# Refining a minibinder against an IS408-type helix-turn-helix protein

The target was a bacterial protein containing an IS408-type helix-turn-helix domain. The site was a mostly helical surface rich in basic and polar side chains, with an exposed tyrosine among them.

Target sequence: MAKKKKRTAMRKIREILRLHFDSKSSNRQIADALQMSKTNVYNSLSRFKESELTWPIPEDMPDTELQEGI

The starting minibinder, 76 residues long: SPARVRRLHRIRRRAQRIMAYLERIDKEDNPAIDRLMQATAELSDAVERALRDPADDSVDRRLREVARLERLVAAQ

This is the structural model for those sequences.
């Protein structure tokens, strides 16, 4: 349960960012589209905002580097 | 300081309760609820930073902003 939830969130971070920045989707729309809680969406965006990373993320950046950056 | 850490844990739990409540009542797009959810996520991040860094003093400002937005949501 916790392991699957954490792994799912890490795989979805790039999708959250794309929907937020490129599609201008609301956090409710993002949560519905990715089948995750609004809490996880808000927390993911907050961690990105507090990170040194900026959108857009290089398309060849591996998920491990993105995870490390936030 | 043990008192500071205990306070930070209480604030963390409060932020968790606020977020859980907001998820239950958030049935439609509501800008005031959206702002409060964002501020509560930022408070949670500030608590985690303050637990790692004794010099971090941003929690009180974030807590005041959450309290302000709680009043705005309640006034709807």
């Amino acid at each position: 349960m916790a392991k699957k939830k954490k792994r799912t969130a890490m795989r979805k971070i790039r999708e959250i960012l794309r929907l937020h920045f490129d599609s201008k989707s609301s956090n409710r729309q993002i949560a519905d589209a990715l089948q995750m809680s609004k809490t996880n969406v808000y927390n993911s965006l907050s961690r990105f905002k507090e990170s040194e990373l900026t959108w857009p993320i290089p398309e060849d950046m591996p998920d491990t580097e993105l995870q490390e950056g936030i | 300081s043990p008192a500071r850490v205990r306070r930070l844990h209480r604030i963390r739990r409060r932020a968790q309760r606020i977020m859980a409540y907001l998820e239950r009542i958030d049935k439609e797009d509501n800008p005031a609820i959206d702002r409060l959810m964002q501020a509560t996520a930022e408070l949670s991040d500030a608590v985690e930073r303050a637990l790692r860094d004794p010099a971090d003093d941003s929690v009180d400002r974030r807590l005041r902003e959450v309290a302000r937005l709680e009043r705005l949501v309640a006034a709807q």

All structures and binding effects here are computed estimates that only experiments could confirm.

At the start, the binder's first helix met target T39, the following loop reached target R28 and K38, and the second helix ran past target Y42 toward E50. Each step made replacements in the baseline, the best design up to then, and was compared with it.

Step 1. Q38->N/E42->K/D45->I was evaluated for its effect on binding, and the prediction was unfavorable. Binder Q38 had rested on target Y42, E42 had grazed target S46, and D45 had hydrogen-bonded to that serine. No reliable pose emerged, but isoleucine cannot make such a bond, and lysine may have been repelled by target K49.

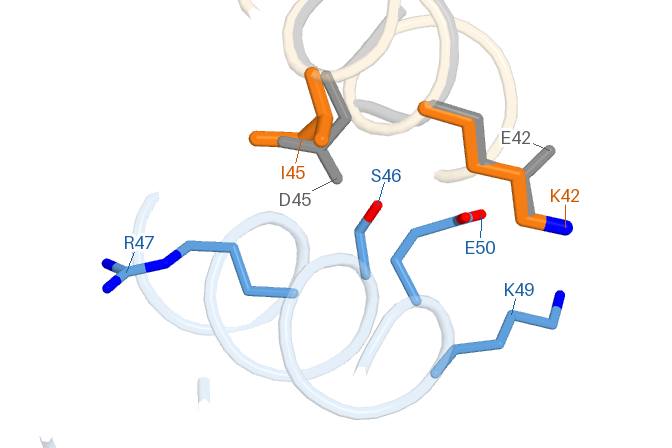
D45->I and E42->K laid onto the earlier pose near target S46, R47, K49 and E50, with old side chains gray, new ones orange and target residues blue. Each close-up shows one of several predicted models, with close polar atoms joined by dashes; the text goes by what most predictions agree on, which may be fewer bonds.

Step 2. The complex with the binder bearing K27->R/E42->R was predicted to be looser than the baseline's. Binder K27 had no steady contact, and E42 only brushed target S46. The variant found no dependable pose, perhaps because position 42 again brought a positive charge near target K49.

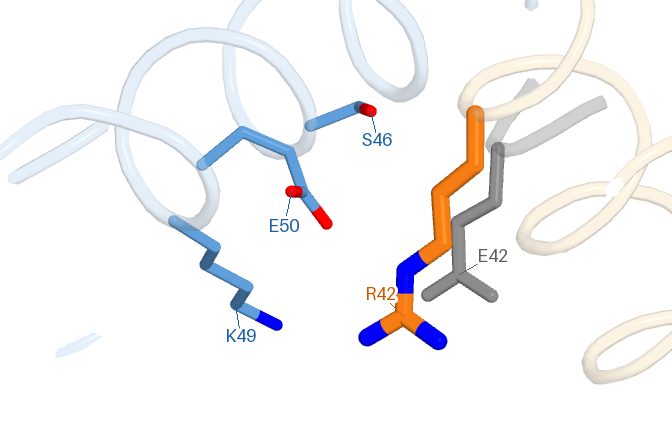
E42->R beside target S46, K49 and E50.

Step 3. Per the model, E23->F/K27->R probably impaired recognition of the target. Binder E23 had hydrogen-bonded to the backbone of target K38 and T39 and to the T39 side chain, which a phenyl ring cannot do. That is a plausible cause, though the pose was uncertain and position 27 changed too.

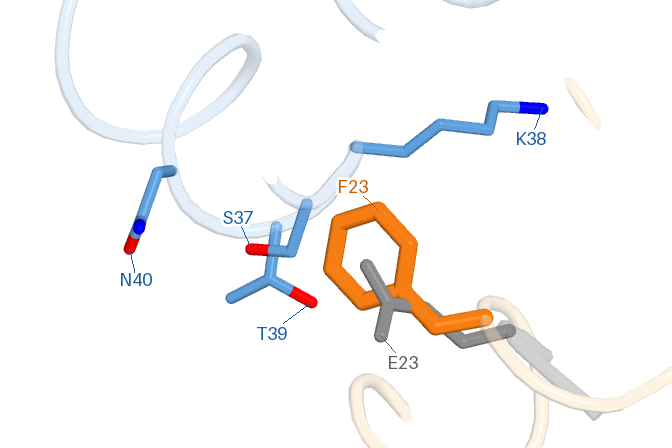
E23->F laid onto the earlier pose near target S37, K38, T39 and N40.

Step 4. E23->H/D26->E/A41->N was expected to weaken binding. It altered three contacts at once: the hydrogen bonds of binder E23, the salt bridges from D26 to target R28 and K38, and the fit of A41 against target Y42 and N43. Without a trustworthy pose, their shares could not be separated.

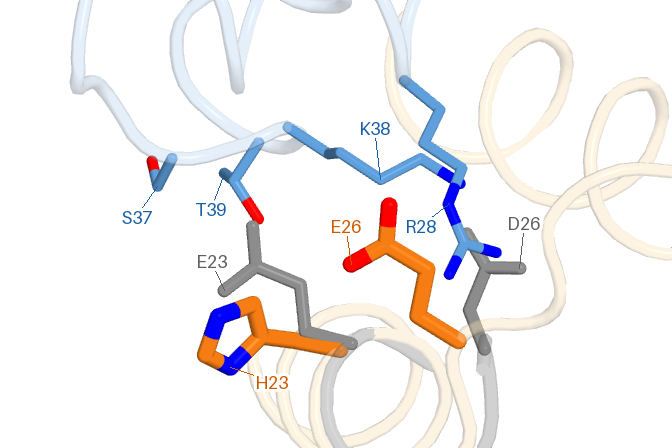
E23->H and D26->E laid onto the earlier pose near target R28, S37, K38 and T39.

Step 5. For M19->Q/E23->H/K27->Y, the computed call was unfavorable. Binder M19 and E23 had both touched target T39, and the variant could not be placed reliably. Glutamine is more polar than methionine, and histidine probably could not accept several hydrogen bonds as a carboxylate does.

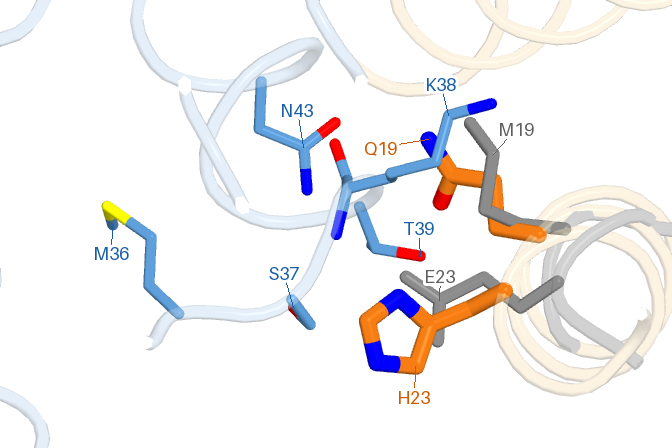
E23->H and M19->Q laid onto the earlier pose near target M36, S37, K38, T39 and N43.

Step 6. With M19->F/E42->D, the modelled complex was likely much tighter, and this became the baseline. Binder F19 kept the contact with target T39 and added Y42. Where E42 had only skimmed target S46, the shorter D42 hydrogen-bonded to it and formed a salt bridge with target K49. Either replacement may have driven the gain. Elsewhere, binder D29 and Q38 gained hydrogen bonds, while E23 lost its bonds to target T39 and D34 its salt bridge to target K38.

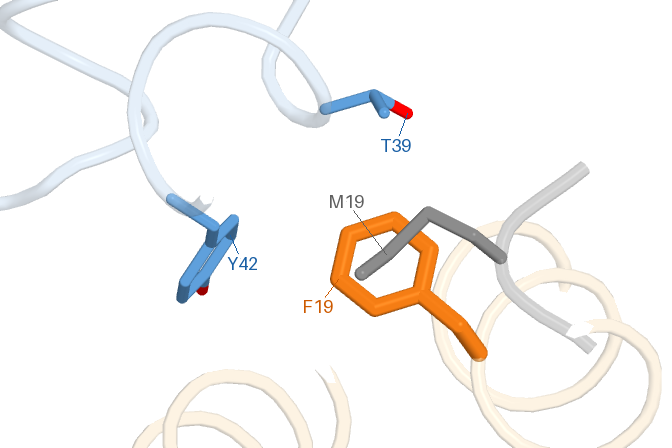
M19->F beside target T39 and Y42.

Step 7. Per the model, D26->Y/D29->Q probably impaired recognition severely. Binder D26 had paired with target K38, and D29 with target R28, while also hydrogen-bonding to target S26. No convincing pose remained, suggesting that the loop needed negative charge opposite this basic patch.

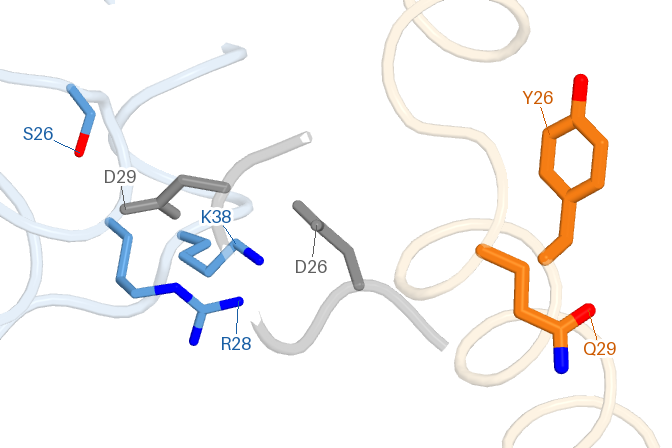
D26->Y and D29->Q laid onto the earlier pose near target S26, R28 and K38.

Step 8. E28->V/D34->A was expected to weaken binding greatly. Binder E28 had no steady contact in this baseline, but D34 had hydrogen-bonded to target Y42. The pose became uncertain, possibly because the alanine side chain cannot make that bond and two more negative charges were gone.

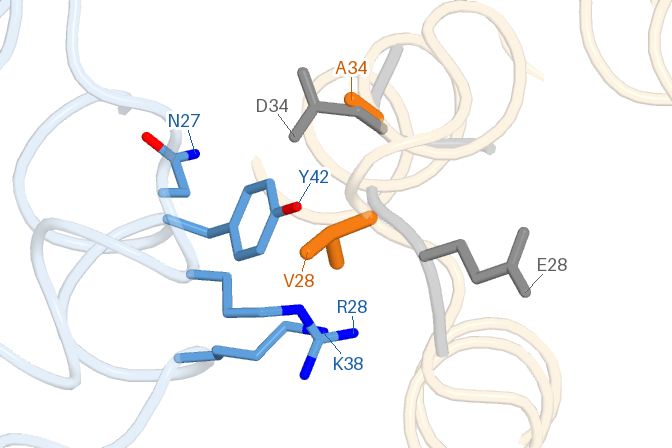
D34->A and E28->V laid onto the earlier pose near target N27, R28, K38 and Y42.

Step 9. The predicted effect of E23->Y/Q38->M/D42->L was strongly unfavorable. Binder E23 was barely engaged here, but Q38 had hydrogen-bonded to target N27, S46 and the Y42 backbone, and D42 had held target S46 and K49. No firm pose was found, and nonpolar side chains at 38 and 42 presumably left those partners unsatisfied.

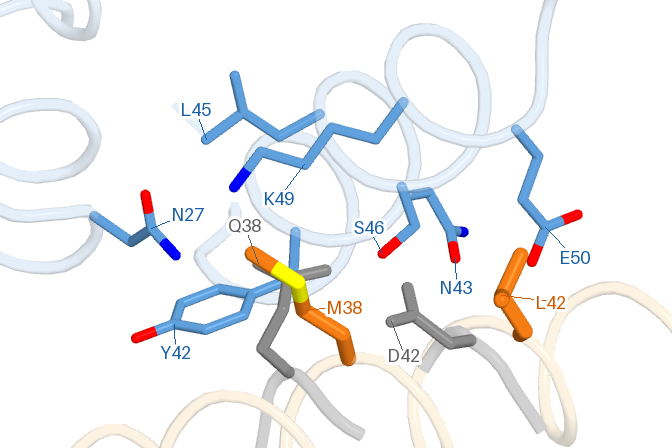
Q38->M and D42->L beside target N27, Y42, N43, L45, S46, K49 and E50.

Step 10. The complex bearing D29->Y/D34->Q was predicted to be far looser. The binder gave up the aspartates that had engaged target R28 and Y42, and had no reliable pose. Both new side chains can hydrogen-bond, so charge or length probably mattered beyond polarity alone.

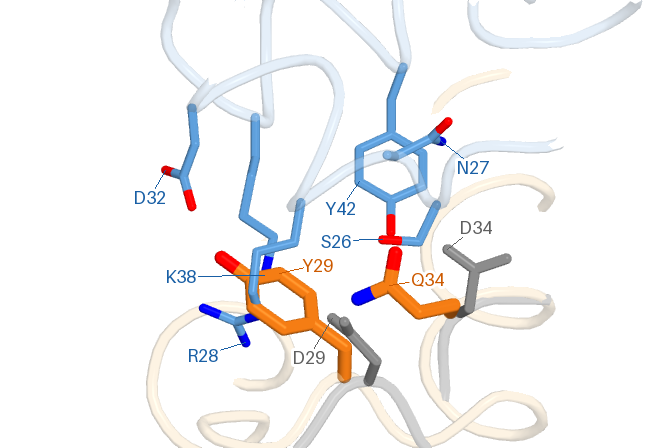
D29->Y and D34->Q laid onto the earlier pose near target S26, N27, R28, D32, K38 and Y42.

Step 11. According to the model, D34->V/R49->E probably impaired recognition. Binder V34 lost the hydrogen bond to target Y42 and only grazed it, in a different pose. Binder R49 had paired with target E50, whereas E49 paired with target K5, perhaps because the reversed charge now opposed its old partner.

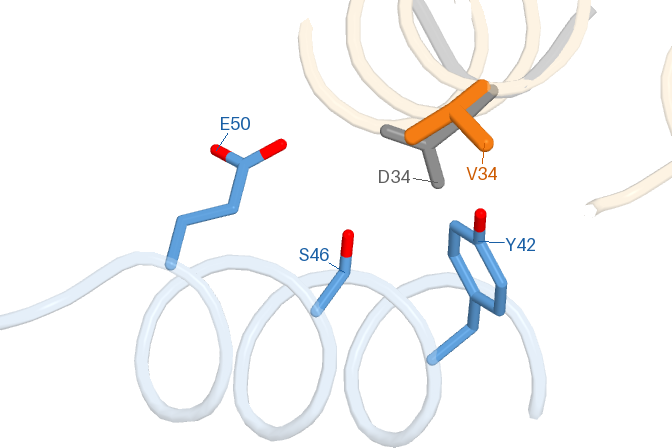
D34->V near target Y42, S46 and E50, with the old binder laid onto the new pose.

Step 12. S44->N/D45->T was expected to improve binding greatly, and it became the baseline. Binder S44 had no steady contact, while N44 lightly touched target N43 and R47. Binder D45 had merely rested against target S46, but T45 hydrogen-bonded to it and packed against target E50. Removing a negative charge near that glutamate may have helped, though neither replacement was tested alone. Binder E23 again bonded to the target backbone, F19 traded target Y42 for N43, and D29 and Q38 lost bonds to target S26 and N27, respectively.

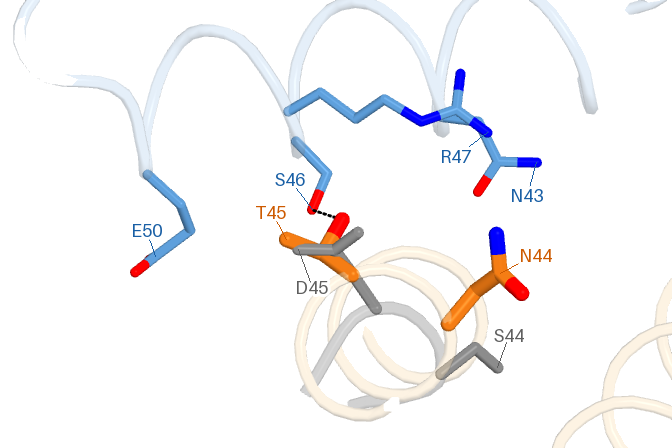
D45->T and S44->N beside target N43, S46, R47 and E50.

Step 13. E23->M/A41->L drew a strongly unfavorable prediction. Methionine could not reproduce the hydrogen bonds from binder E23 to target K38 and T39. Binder A41 had sat against target Y42 and N43 with its backbone bonded to target S46, so leucine may have been too bulky. No dependable pose was available to check this.

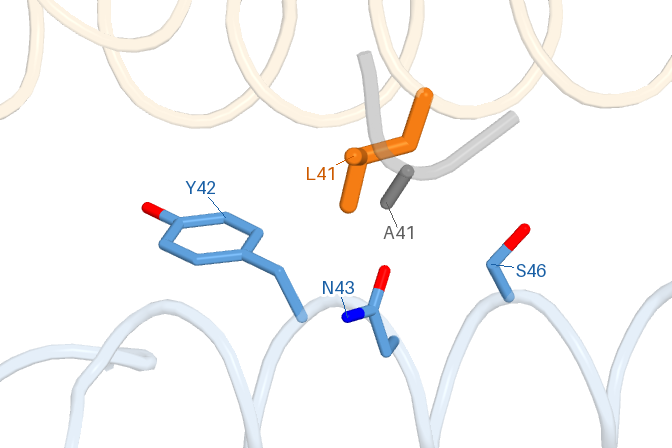
A41->L beside target Y42, N43 and S46.

Step 14. The modelled complex with F19->V/E23->D/E48->Q was likely about as tight as the baseline, which stayed. The pose changed, however. Binder residue 19 moved from target T39 and N43 to L34 and Q35, residue 23 from target K38 and T39 to K4 and K12, and residue 48 from target R47 to Q29. The tie therefore said little about whether these replacements suited the original site.

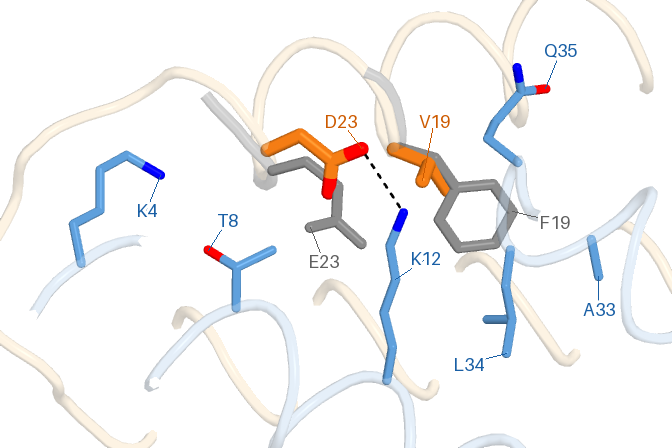
E23->D and F19->V near target K4, T8, K12, A33, L34 and Q35, with the old binder laid onto the new pose.

Step 15. Per the model, F19->A/E48->A probably damaged recognition badly. Binder F19 had covered target T39 and N43, and E48 had formed a salt bridge with target R47. Trimming both to methyl groups presumably cost those contacts, and no credible pose took their place.

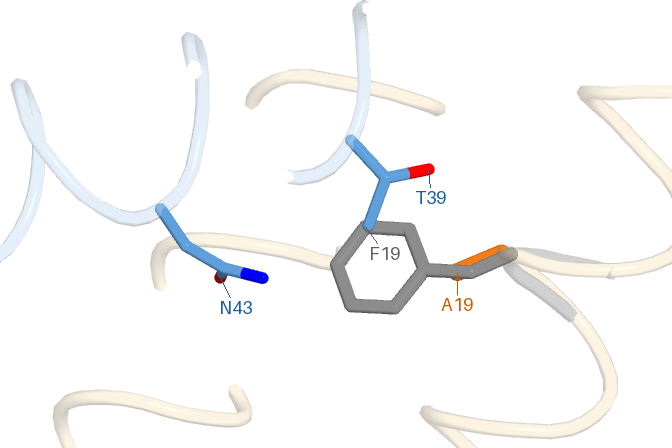
F19->A laid onto the earlier pose near target T39 and N43.

Step 16. A32->V/M37->F/Q38->E was expected to improve binding, and it was carried forward as the baseline. Binder position 32 had no steady contact before or after. Binder F37 lay against target K38 and Y42 as methionine had, without the T39 contact, and E38 still rested on target Y42. Binder D26 gained packing against target K38, while D42 came close to the like-charged target E50. An aromatic ring and an extra acid may suit this surface, but the contacts did not clearly explain the gain.

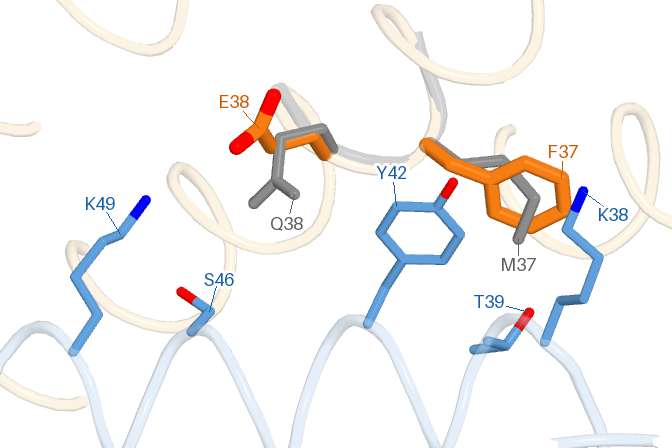
M37->F and Q38->E beside target K38, T39, Y42, S46 and K49.

Step 17. For D29->W/F37->E, the computed call was strongly unfavorable. Tryptophan removed the charge that binder D29 had offered target R28, and glutamate replaced the ring lying against target K38 and Y42. The pose was unresolved, but position 37 may have needed hydrophobic surface even with a lysine nearby.

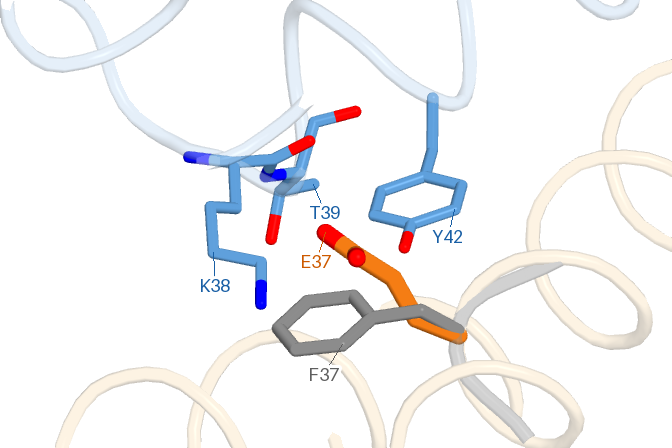
F37->E laid onto the earlier pose near target K38, T39 and Y42.

Step 18. The complex with D26->G/E48->P was predicted to be much looser. The salt bridges from binder D26 to target R28 and K38, and from E48 to target R47, disappeared. In a different pose, G26 only brushed target K4, T8 and R11, and P48 grazed target D32. Proline may also have distorted the binder's second helix.

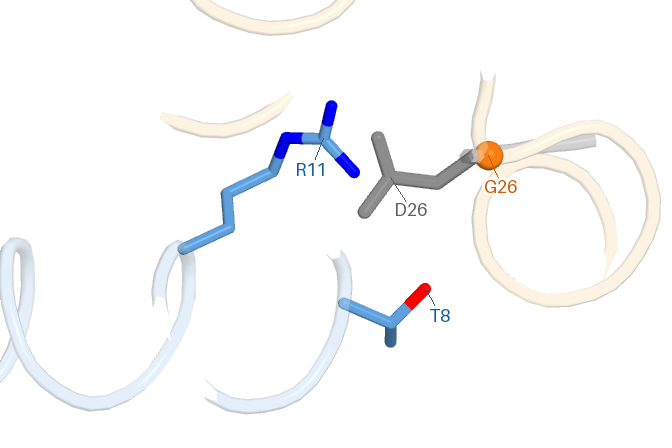
D26->G near target T8 and R11, with the old binder laid onto the new pose.

Step 19. Per the model, R12->Y/A41->S probably left recognition intact, and the baseline stayed. Binder position 12 had no steady contact either way. Binder S41 kept alanine's contacts with target Y42, N43 and S46, suggesting that a small side chain fitted there, although binder N44 lost a hydrogen bond to target N43.

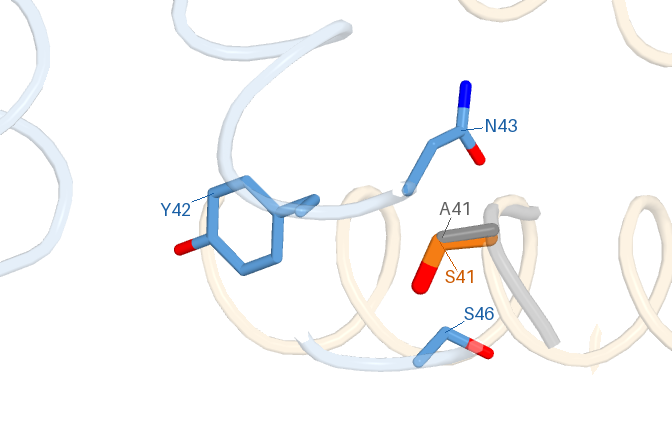
A41->S beside target Y42, N43 and S46.

The best design was the one from step 16, carrying M19->F/A32->V/M37->F/Q38->E/E42->D/S44->N/D45->T. It was predicted to bind far better than the start, with a confidently modelled interface.

Final sequence: SPARVRRLHRIRRRAQRIFAYLERIDKEDNPVIDRLFEATADLNTAVERALRDPADDSVDRRLREVARLERLVAAQ

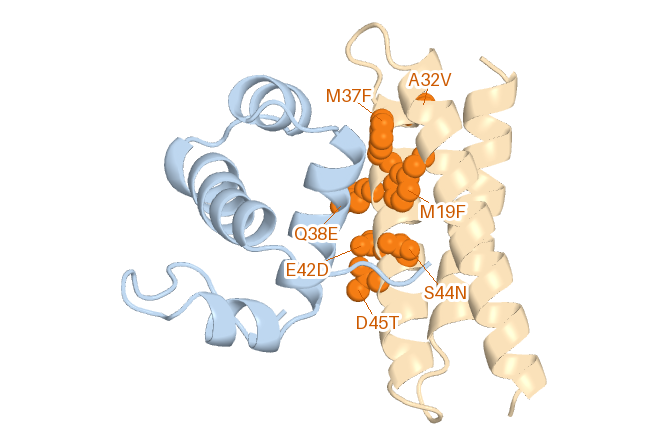
The whole final complex, with the target pale blue, the binder pale orange and side chains that differ from the start as orange spheres.

Since replacements always came in groups, the lessons for single positions are inferences. The predictions favored acidic binder residues facing the target's basic ones: D26 and D29 at target R28, D26 and D34 at target K38, D42 at target K49, and E48 at target R47. Target E50 was met by binder R49 and R62.

They also favored large hydrophobic side chains at binder 19 and 37, covering target T39, K38 and Y42 between them, and a small alanine or serine at 41. Hydrogen bonds completed the fit, from binder E23 to target T39 and the adjoining backbone, D34 to target Y42, N44 to target N43, and D42 and T45 to target S46.

The predictions argued against a basic or nonpolar residue at binder 42, bulk at 41, charge at 37, aromatic or nonpolar side chains at 23, and removing the aspartates at 26, 29 and 34.